# Fitting a nanobody to a charged site on an RNA-binding protein

A surface that mixes oily and charged side chains makes an awkward demand of a binder. Covering the oily groups means pushing water away, yet every charge that loses water needs a suitable partner in its place. Our target, an RNA-binding protein from Eubacteriales, poses this problem at a site where phenylalanines on β-strands lie beside polar, charged loops.

Target sequence: MWDSNDNYDVRDGARGVVRDTCRKGLILALENGQEAFAFFSGLLPGTEVFCTVLKPSNENLRMLVSVDAVLEEDLAA

Starting nanobody: QVQLQESGGGLVQAGGSLRLSCTTSGFTFRANSISWFRQAPGEEREFVGAIWLLIDITDYADSVKGRFTISRDNAKNTFYLQMNSLKTEDTAVYYCAKGKYIEVSDNENFYDYWGQGTQVTVSS

Computed backbone of the complex, before any changes:
């Protein structure tokens, strides 16, 4: 099966949604179902983002990403 | 298996200083975080501060900012909580804690591993 490498790799762009917040960080769900963590603050759960993969996951780290863009559909607040 | 053990607690006068230690084992040091919590009698556990080892950053609860400092000694697998300008309100059992991942939260339910705690008593 070719597609065993569906996972994101370093410098890949990815869409994700904020799943939860924590100190100095966000926990994200990426489009492929992988979880990620970003050192970024101020986004509510449900917010869609574009991000870039910085570091692959390991036993103590979700995939580390940077938040490149925030996609907020319609809130004029 | 992850193990955490606090030490260094004791009795100190208000305005004084104390350094707590958290000795750790059973995890890869580099891609981790360690958090400190405290619990006063009759209260819930309260976040004190944390250190993220990957990026060497710290964060603190507002009540201790400027007075408490977290540091580490990689060779000894030990983290320190330096507490200065202590107040009677700092009296508590202090815990170090770790979750599965690098993430840090005020919510104690993020953490899977806790030390036994060390008592700090600040007298007026």
């Amino acid at each position: 099966m070719w597609d065993s490498n569906d996972n994101y790799d370093v410098r890949d762009g990815a869409r994700g949604v904020v799943r939860d917040t924590c100190r100095k960080g966000l926990i994200l769900a990426l489009e492929n179902g992988q979880e990620a963590f970003a050192f970024f603050s101020g986004l509510l759960p449900g917010t869609e983002v574009f991000c870039t993969v910085l570091k692959p996951s390991n036993e103590n780290l979700r995939m580390l990403v940077s938040v490149d863009a925030v996609l907020e559909e319609d809130l004029a607040a | 298996q992850v193990q955490l053990q606090e030490s260094g607690g004791g009795l100190v006068q208000a305005g004084g200083s104390l350094r707590l230690s958290c000795t750790t084992s059973g995890f890869t040091f580099r891609a981790n975080s360690i958090s400190w919590f405290r619990q006063a009698p009759g209260e819930e556990r309260e976040f004190v501060g944390a250190i993220w080892l990957l990026i060497d950053i710290t964060d603190y609860a507002d009540s201790v900012k400027g007075r408490f400092t977290i540091s580490r000694d990689n060779a000894k697998n030990t983290f320190y909580l330096q507490m200065n300008s202590l107040k009677t309100e700092d009296t508590a059992v202090y815990y170090c804690a770790k979750g599965k991942y690098i993430e840090v939260s005020d919510n104690e339910n993020f953490y899977d591993y806790w030390g036994q705690g060390t008592q700090v008593t600040v007298s007026s």

Every structure and binding effect described here is computed, not measured. Residues are numbered sequentially along each chain, with no antibody numbering scheme. All mutations are in the binder, whose recognition loops are CDR1, CDR2 and CDR3. Each variant is built from and compared with the running best, initially the starting nanobody.

## Lys100Ser and Asp106Ser

When Lys100Ser and Asp106Ser are introduced, predicted binding declines. In the starting CDR3, Lys100 makes a backbone hydrogen bond to target Asn60, and Asp106 forms a salt bridge with target Arg23. Serine cannot replace that negative charge, a plausible cost, but the variant has no reliable pose to inspect. Neither mutation is kept.

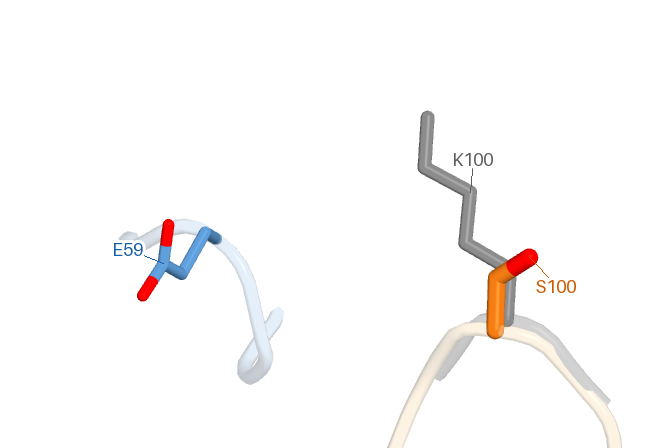
Lys100Ser near target Glu59, with the old side chain gray, the new one orange and the target's residues blue. Dashes in these pictures mark polar contacts in a single prediction; the text follows the consensus of the predictions, so the two can differ.

## Ile102Tyr and Glu103Thr

Under Ile102Tyr and Glu103Thr, computed affinity moves downward, so both are dropped. In CDR3, Ile102 nestles against target Phe37, Phe39 and Leu61, while Glu103 pairs with target Arg62. The new geometry is uncertain, but tyrosine may crowd the hydrophobic patch, and short, neutral threonine cannot form a salt bridge.

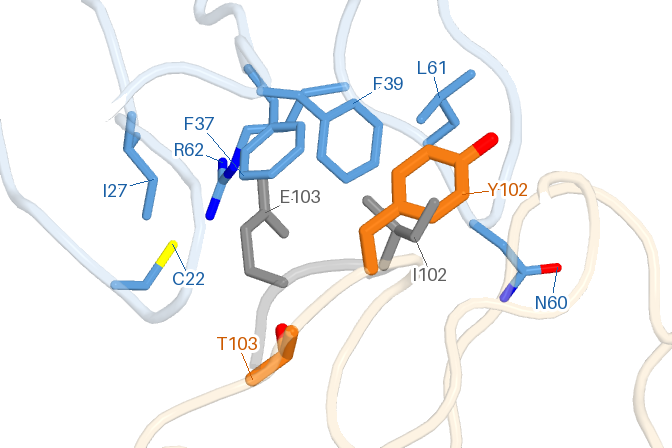
Ile102Tyr and Glu103Thr laid onto the earlier pose, near target Phe37, Phe39, Leu61 and Arg62.

## Ser105His

Following Ser105His, the modelled complex is about equally stable. Ser105 in CDR3 has no lasting contact with the target, whereas histidine reaches target Cys22. That extra touch apparently buys little, and the running best keeps serine.

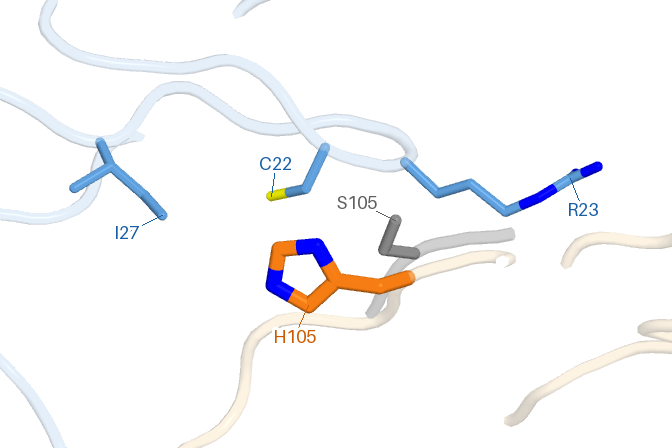
Ser105His beside target Cys22, Arg23 and Ile27.

## Ile57Leu and Val104Leu

It would seem that Ile57Leu with Val104Leu leaves predicted affinity lower. Ile57 in CDR2 rests against target Lys24, and Val104 in CDR3 lies against target Arg23, their backbones hydrogen-bonded. A longer side chain at 104 might disturb that close pairing, though no dependable pose shows which mutation matters. The pair is set aside.

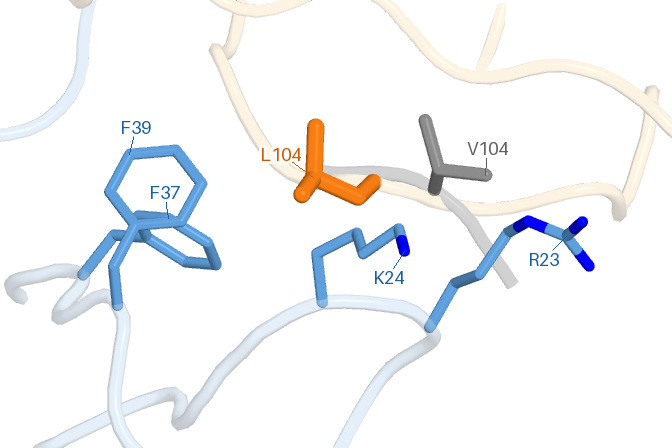
Val104Leu with target Arg23, Lys24, Phe37 and Phe39.

## Asn32Glu

The computed binding verdict on Asn32Glu: improved. This CDR1 position touches target Asn60 both before and after, while binder Lys100 loses its backbone hydrogen bond to that residue. Glutamate's reach or charge may suit the spot, but the contacts do not explain the gain. Glu32 joins the running best.

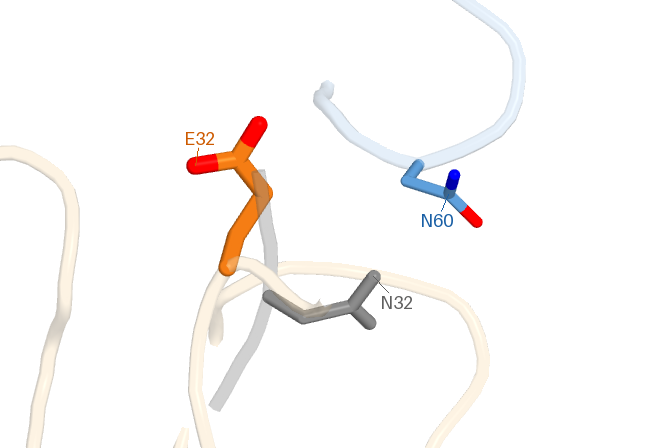
Asn32Glu beside target Asn60.

## Tyr101Ala and Asp106Gln

When Tyr101Ala and Asp106Gln enter the running best, predicted binding falls sharply. Tyr101 in CDR3 spreads across target Asn60, Leu61 and Arg62, a surface alanine is too small to cover. Glutamine at 106 also removes a charge facing target Arg23. Either loss could explain why the variant cannot be placed reliably, and both mutations are discarded.

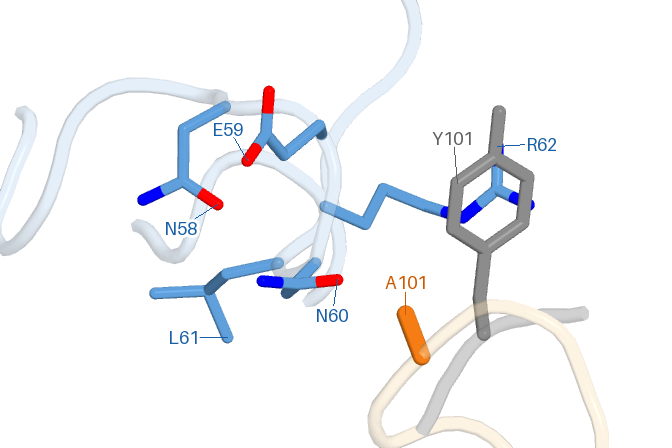
Tyr101Ala beside the target loop from Asn58 to Arg62.

## Arg30Ser and Ser105Lys

Under Arg30Ser and Ser105Lys, modelled affinity moves strongly upward. In CDR1, Arg30 only grazes target Asn60, whereas Ser30 makes a backbone hydrogen bond to it. In CDR3, Lys105 meets target Cys22 and forms a salt bridge with target Asp20. Histidine also reaches that cysteine, without benefit, so the charge pair is an appealing explanation, although its share cannot be separated from serine's. Both mutations carry forward.

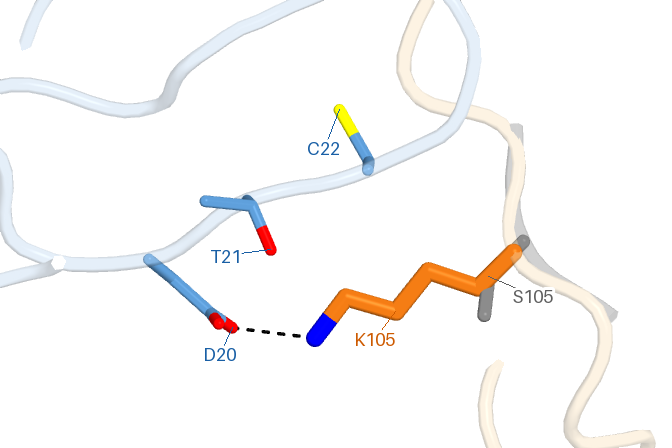
Ser105Lys with target Asp20, Thr21 and Cys22.

## Lys100Tyr and Val104Gln

Following Lys100Tyr and Val104Gln, the complex is predicted to be much less stable, and neither stays. Binder Lys100 now only brushes target Glu59 and Asn60, while Val104 holds its backbone against target Arg23. With no trustworthy pose, crowding by tyrosine and a poor fit for the longer, polar glutamine are both possible causes.

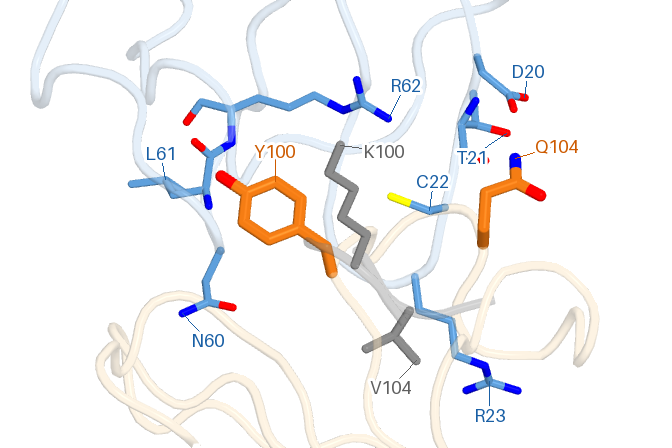
Lys100Tyr and Val104Gln laid onto the earlier pose, near target Cys22, Arg23 and Asn60.

## Glu32Asp and Asp106Glu

Glu32Asp with Asp106Glu appears to leave computed affinity lower. Both preserve charge and alter length. Glu106 retains the salt bridge to target Arg23, but the shorter Asp32 loses steady contact with target Asn60, and binder Ile102 slips off target Leu61. Reach may therefore matter at 32, though the mutations are not separated. The running best stands.

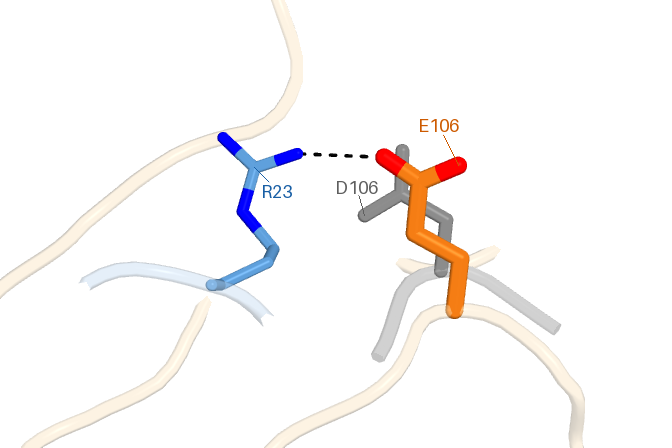
Asp106Glu beside target Arg23.

## Ala31Ile and Ile57Asp

For Ala31Ile with Ile57Asp, the predicted binding verdict is roughly steady. Asp57 adds a salt bridge to this position's contact with target Lys24. Meanwhile, CDR1 position 31 loses its faint touch on target Asn60, and binder Leu54 parts from target Lys55. Those losses, or the cost of stripping water from the charges, may offset the new bridge. Neither mutation is adopted.

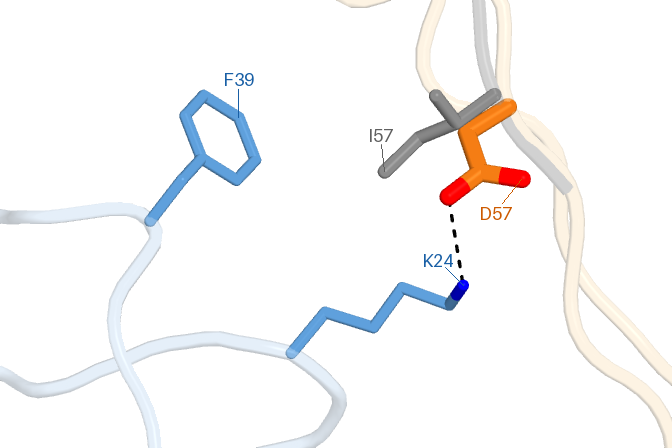
Ile57Asp with target Lys24 and Phe39.

## Leu54Lys and Ile57Tyr

When Leu54Lys and Ile57Tyr are introduced into CDR2, modelled binding declines steeply. Leu54 ordinarily leans on target Lys55, and Ile57 on target Lys24. A lysine facing another lysine may be repelled, and tyrosine may be too bulky, but the structure is too uncertain to tell. Both are dropped.

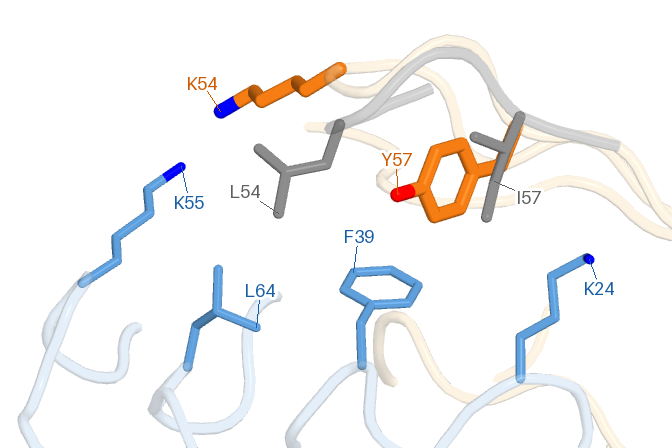
Leu54Lys and Ile57Tyr with target Lys24, Phe39, Lys55 and Leu64.

## Asp59Glu and Glu103Arg

Under Asp59Glu and Glu103Arg, predicted affinity drops a long way, so neither is retained. Asp59 in CDR2 pairs with target Arg23, as Glu103 does with target Arg62. No convincing pose emerges. Reversing the charge at 103 probably turns attraction into repulsion, although lengthening the acid at 59 could also contribute.

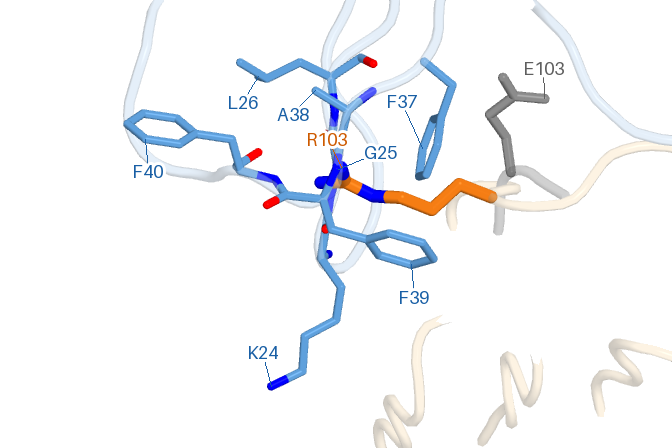
Glu103Arg laid onto the earlier pose, near target Lys24, Phe37 and Phe39.

## Lys100Glu and Ile102Pro

Following Lys100Glu and Ile102Pro, the computed complex is far less stable. Besides covering the target's phenylalanines, Ile102 shares a backbone hydrogen bond with target Asn60. Proline restricts the backbone and lacks an amide hydrogen, so it could upset both roles, while Glu100 might repel target Glu59. The pose is unresolved, and the pair is rejected.

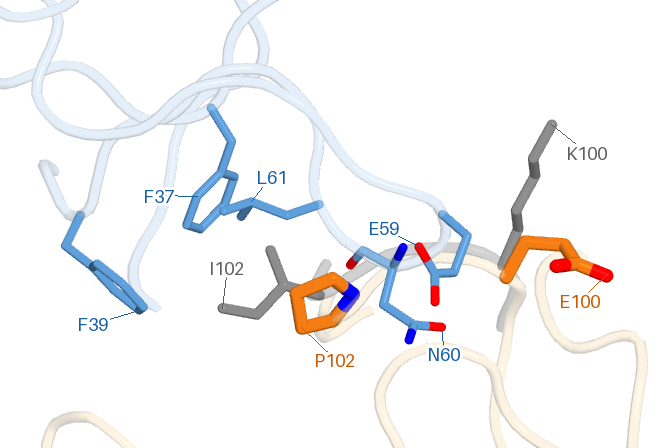
Ile102Pro and Lys100Glu laid onto the earlier pose, near target Phe37, Phe39, Glu59 and Asn60.

## Tyr101Met and Asp106Arg

It would seem that Tyr101Met with Asp106Arg leaves expected affinity much lower. Flexible methionine replaces a flat ring lying along target Glu59 to Arg62, and arginine puts a positive charge where Asp106 pairs with target Arg23. Either could account for the lack of a clear binding mode. The running best is unchanged.

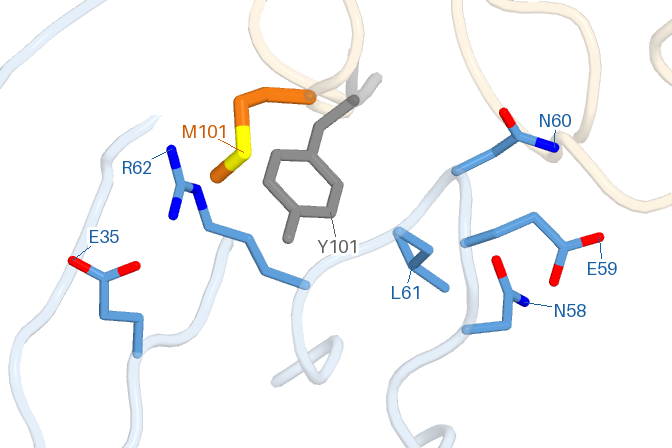
Tyr101Met laid onto the earlier pose, near target Glu35 and Asn58 to Arg62.

## Ser30Arg and Leu54Phe

The modelled binding verdict on Ser30Arg with Leu54Phe: greatly worsened. Yet Arg30 keeps the backbone hydrogen bond to target Asn60, and Phe54 still touches target Lys55. Both side chains are larger than those they replace, but the contacts leave the decline unexplained. Ser30 and Leu54 remain.

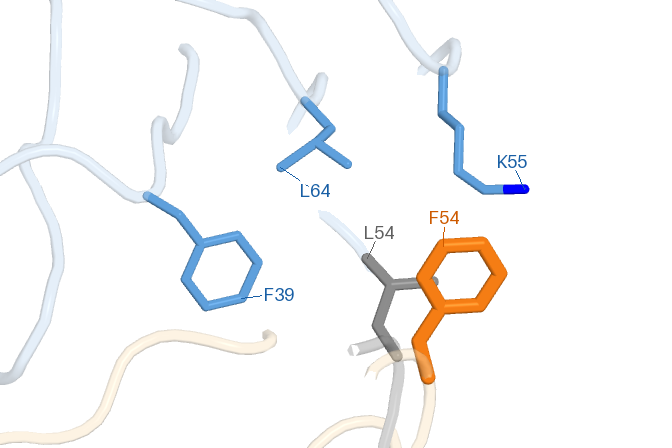
Leu54Phe with target Phe39, Lys55 and Leu64.

## Asp59Leu

When Asp59Leu alone is introduced, predicted binding weakens severely. Asp59 forms a salt bridge with target Arg23 and sits against target Lys24. Leucine has a similar branched shape but no charge, and gives no credible pose. This suggests that the basic loop needs an acidic partner here, and aspartate stays.

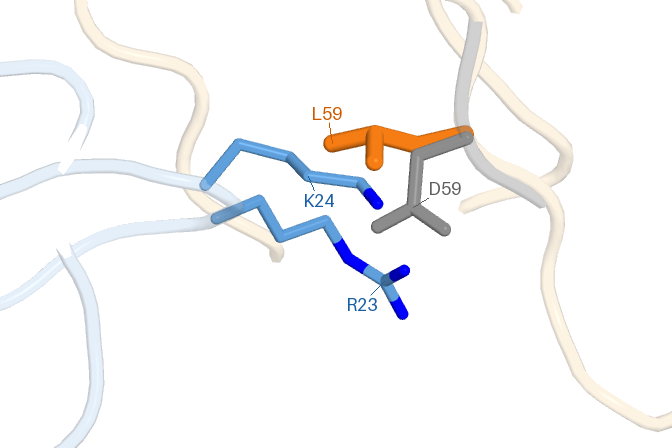
Asp59Leu laid onto the earlier pose, beside target Arg23 and Lys24.

## Asp59Lys and Ile102Val

Under Asp59Lys and Ile102Val, computed affinity moves sharply downward. Lysine brings a like charge toward target Arg23 and Lys24, while valine trims a carbon from the side chain covering target Phe37 and Phe39. Given Asp59Leu, losing the acid may be enough, but valine's effect is unknown and the pose is doubtful. Neither is kept.

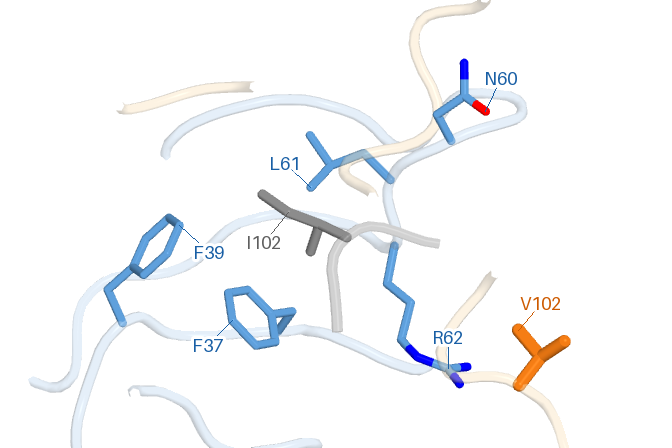
Ile102Val laid onto the earlier pose, near target Phe37, Phe39 and Leu61.

## Tyr101Gln

Following Tyr101Gln, the predicted complex is much less stable. Glutamine still touches target Arg62 and gains a hydrogen bond to its backbone, but gives up tyrosine's contact with target Glu59, Asn60 and Leu61. Binder Glu32 also loses its hold on target Asn60. The new bond seems a poor trade for the ring's broad coverage, so tyrosine remains.

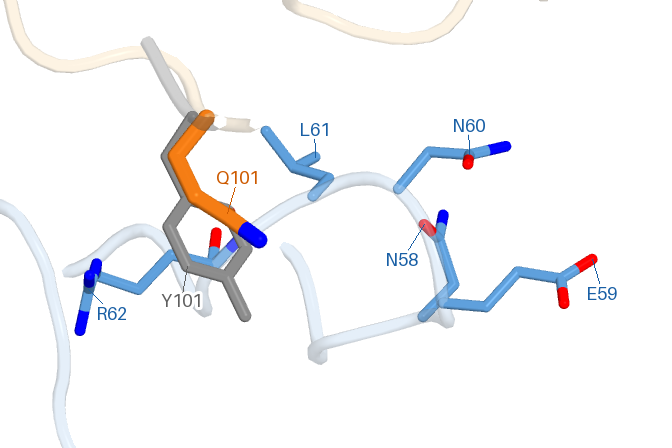
Tyr101Gln beside the target loop from Asn58 to Arg62.

## Phe29Tyr and Ile57Leu

Phe29Tyr with Ile57Leu appears to leave predicted affinity higher, and both are adopted. In CDR1, Phe29 touches target Glu59 and makes a backbone hydrogen bond to target Asn60, whereas Tyr29 has no persistent target contact. Leu57 stays against target Lys24 and also reaches target Phe39. That hydrophobic contact may help, as might a rearranged CDR1. The result also hints that Val104Leu is the liability in the earlier pairing with Ile57Leu, though the backgrounds differ.

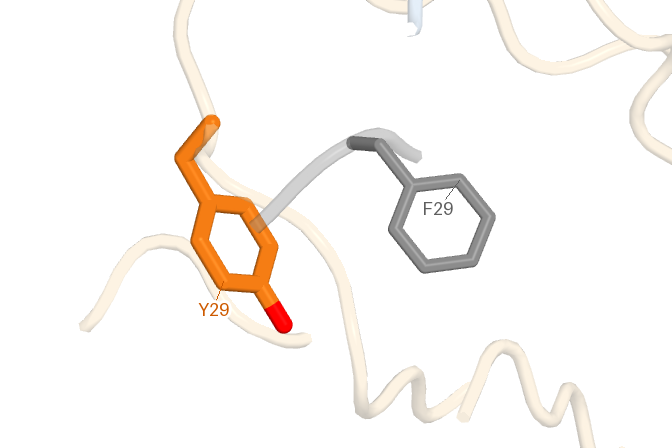
Phe29Tyr with the old binder laid onto the new pose, and no target residue close enough to draw.

## The resulting design

The best design overall carries Phe29Tyr, Arg30Ser, Asn32Glu, Ile57Leu and Ser105Lys. It is predicted to bind far better than the start, with a confidently modelled interface.

Final sequence: QVQLQESGGGLVQAGGSLRLSCTTSGFTYSAESISWFRQAPGEEREFVGAIWLLIDLTDYADSVKGRFTISRDNAKNTFYLQMNSLKTEDTAVYYCAKGKYIEVKDNENFYDYWGQGTQVTVSS

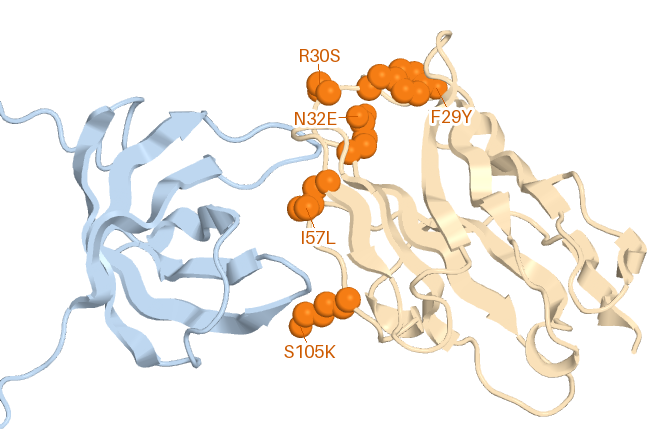
The whole final complex, with the target pale blue, the binder pale orange and side chains that differ from the start as orange spheres.

## What this target wants from a binder

The predictions favor matched charges around a hydrophobic center. Binder Asp59 and Asp106 engage target Arg23, Glu103 engages target Arg62, and Lys105 meets target Asp20. Among these, the case for an acid at 59 is the most direct, because it rests on a lone mutation.

At the center, the models favor medium aliphatic side chains: binder Ile102 on target Phe37, Phe39 and Leu61, with Ile55 and Leu57 joining Trp52 around target Phe39. Binder Leu54 covers target Lys55 and Leu64. The backbones of binder Ile102 and Val104 also bond to those of target Asn60 and Arg23, respectively, which argues for preserving the shape of CDR3.

Along the target loop from Glu59 to Arg62, the preferred partner is the broad ring of binder Tyr101. Glutamate is favored at binder position 32, where it joins Thr28 and Lys98 in hydrogen-bonding to target Asn60.

The predictions discourage removing the ring at 101 and neutralizing or reversing the acids that face arginines. More tentatively, since the evidence comes from paired mutations, they discourage proline or tyrosine at 102, larger residues at 104, and lysine or phenylalanine at 54. They also show that an added contact need not improve binding, so weigh each new interaction against what it displaces.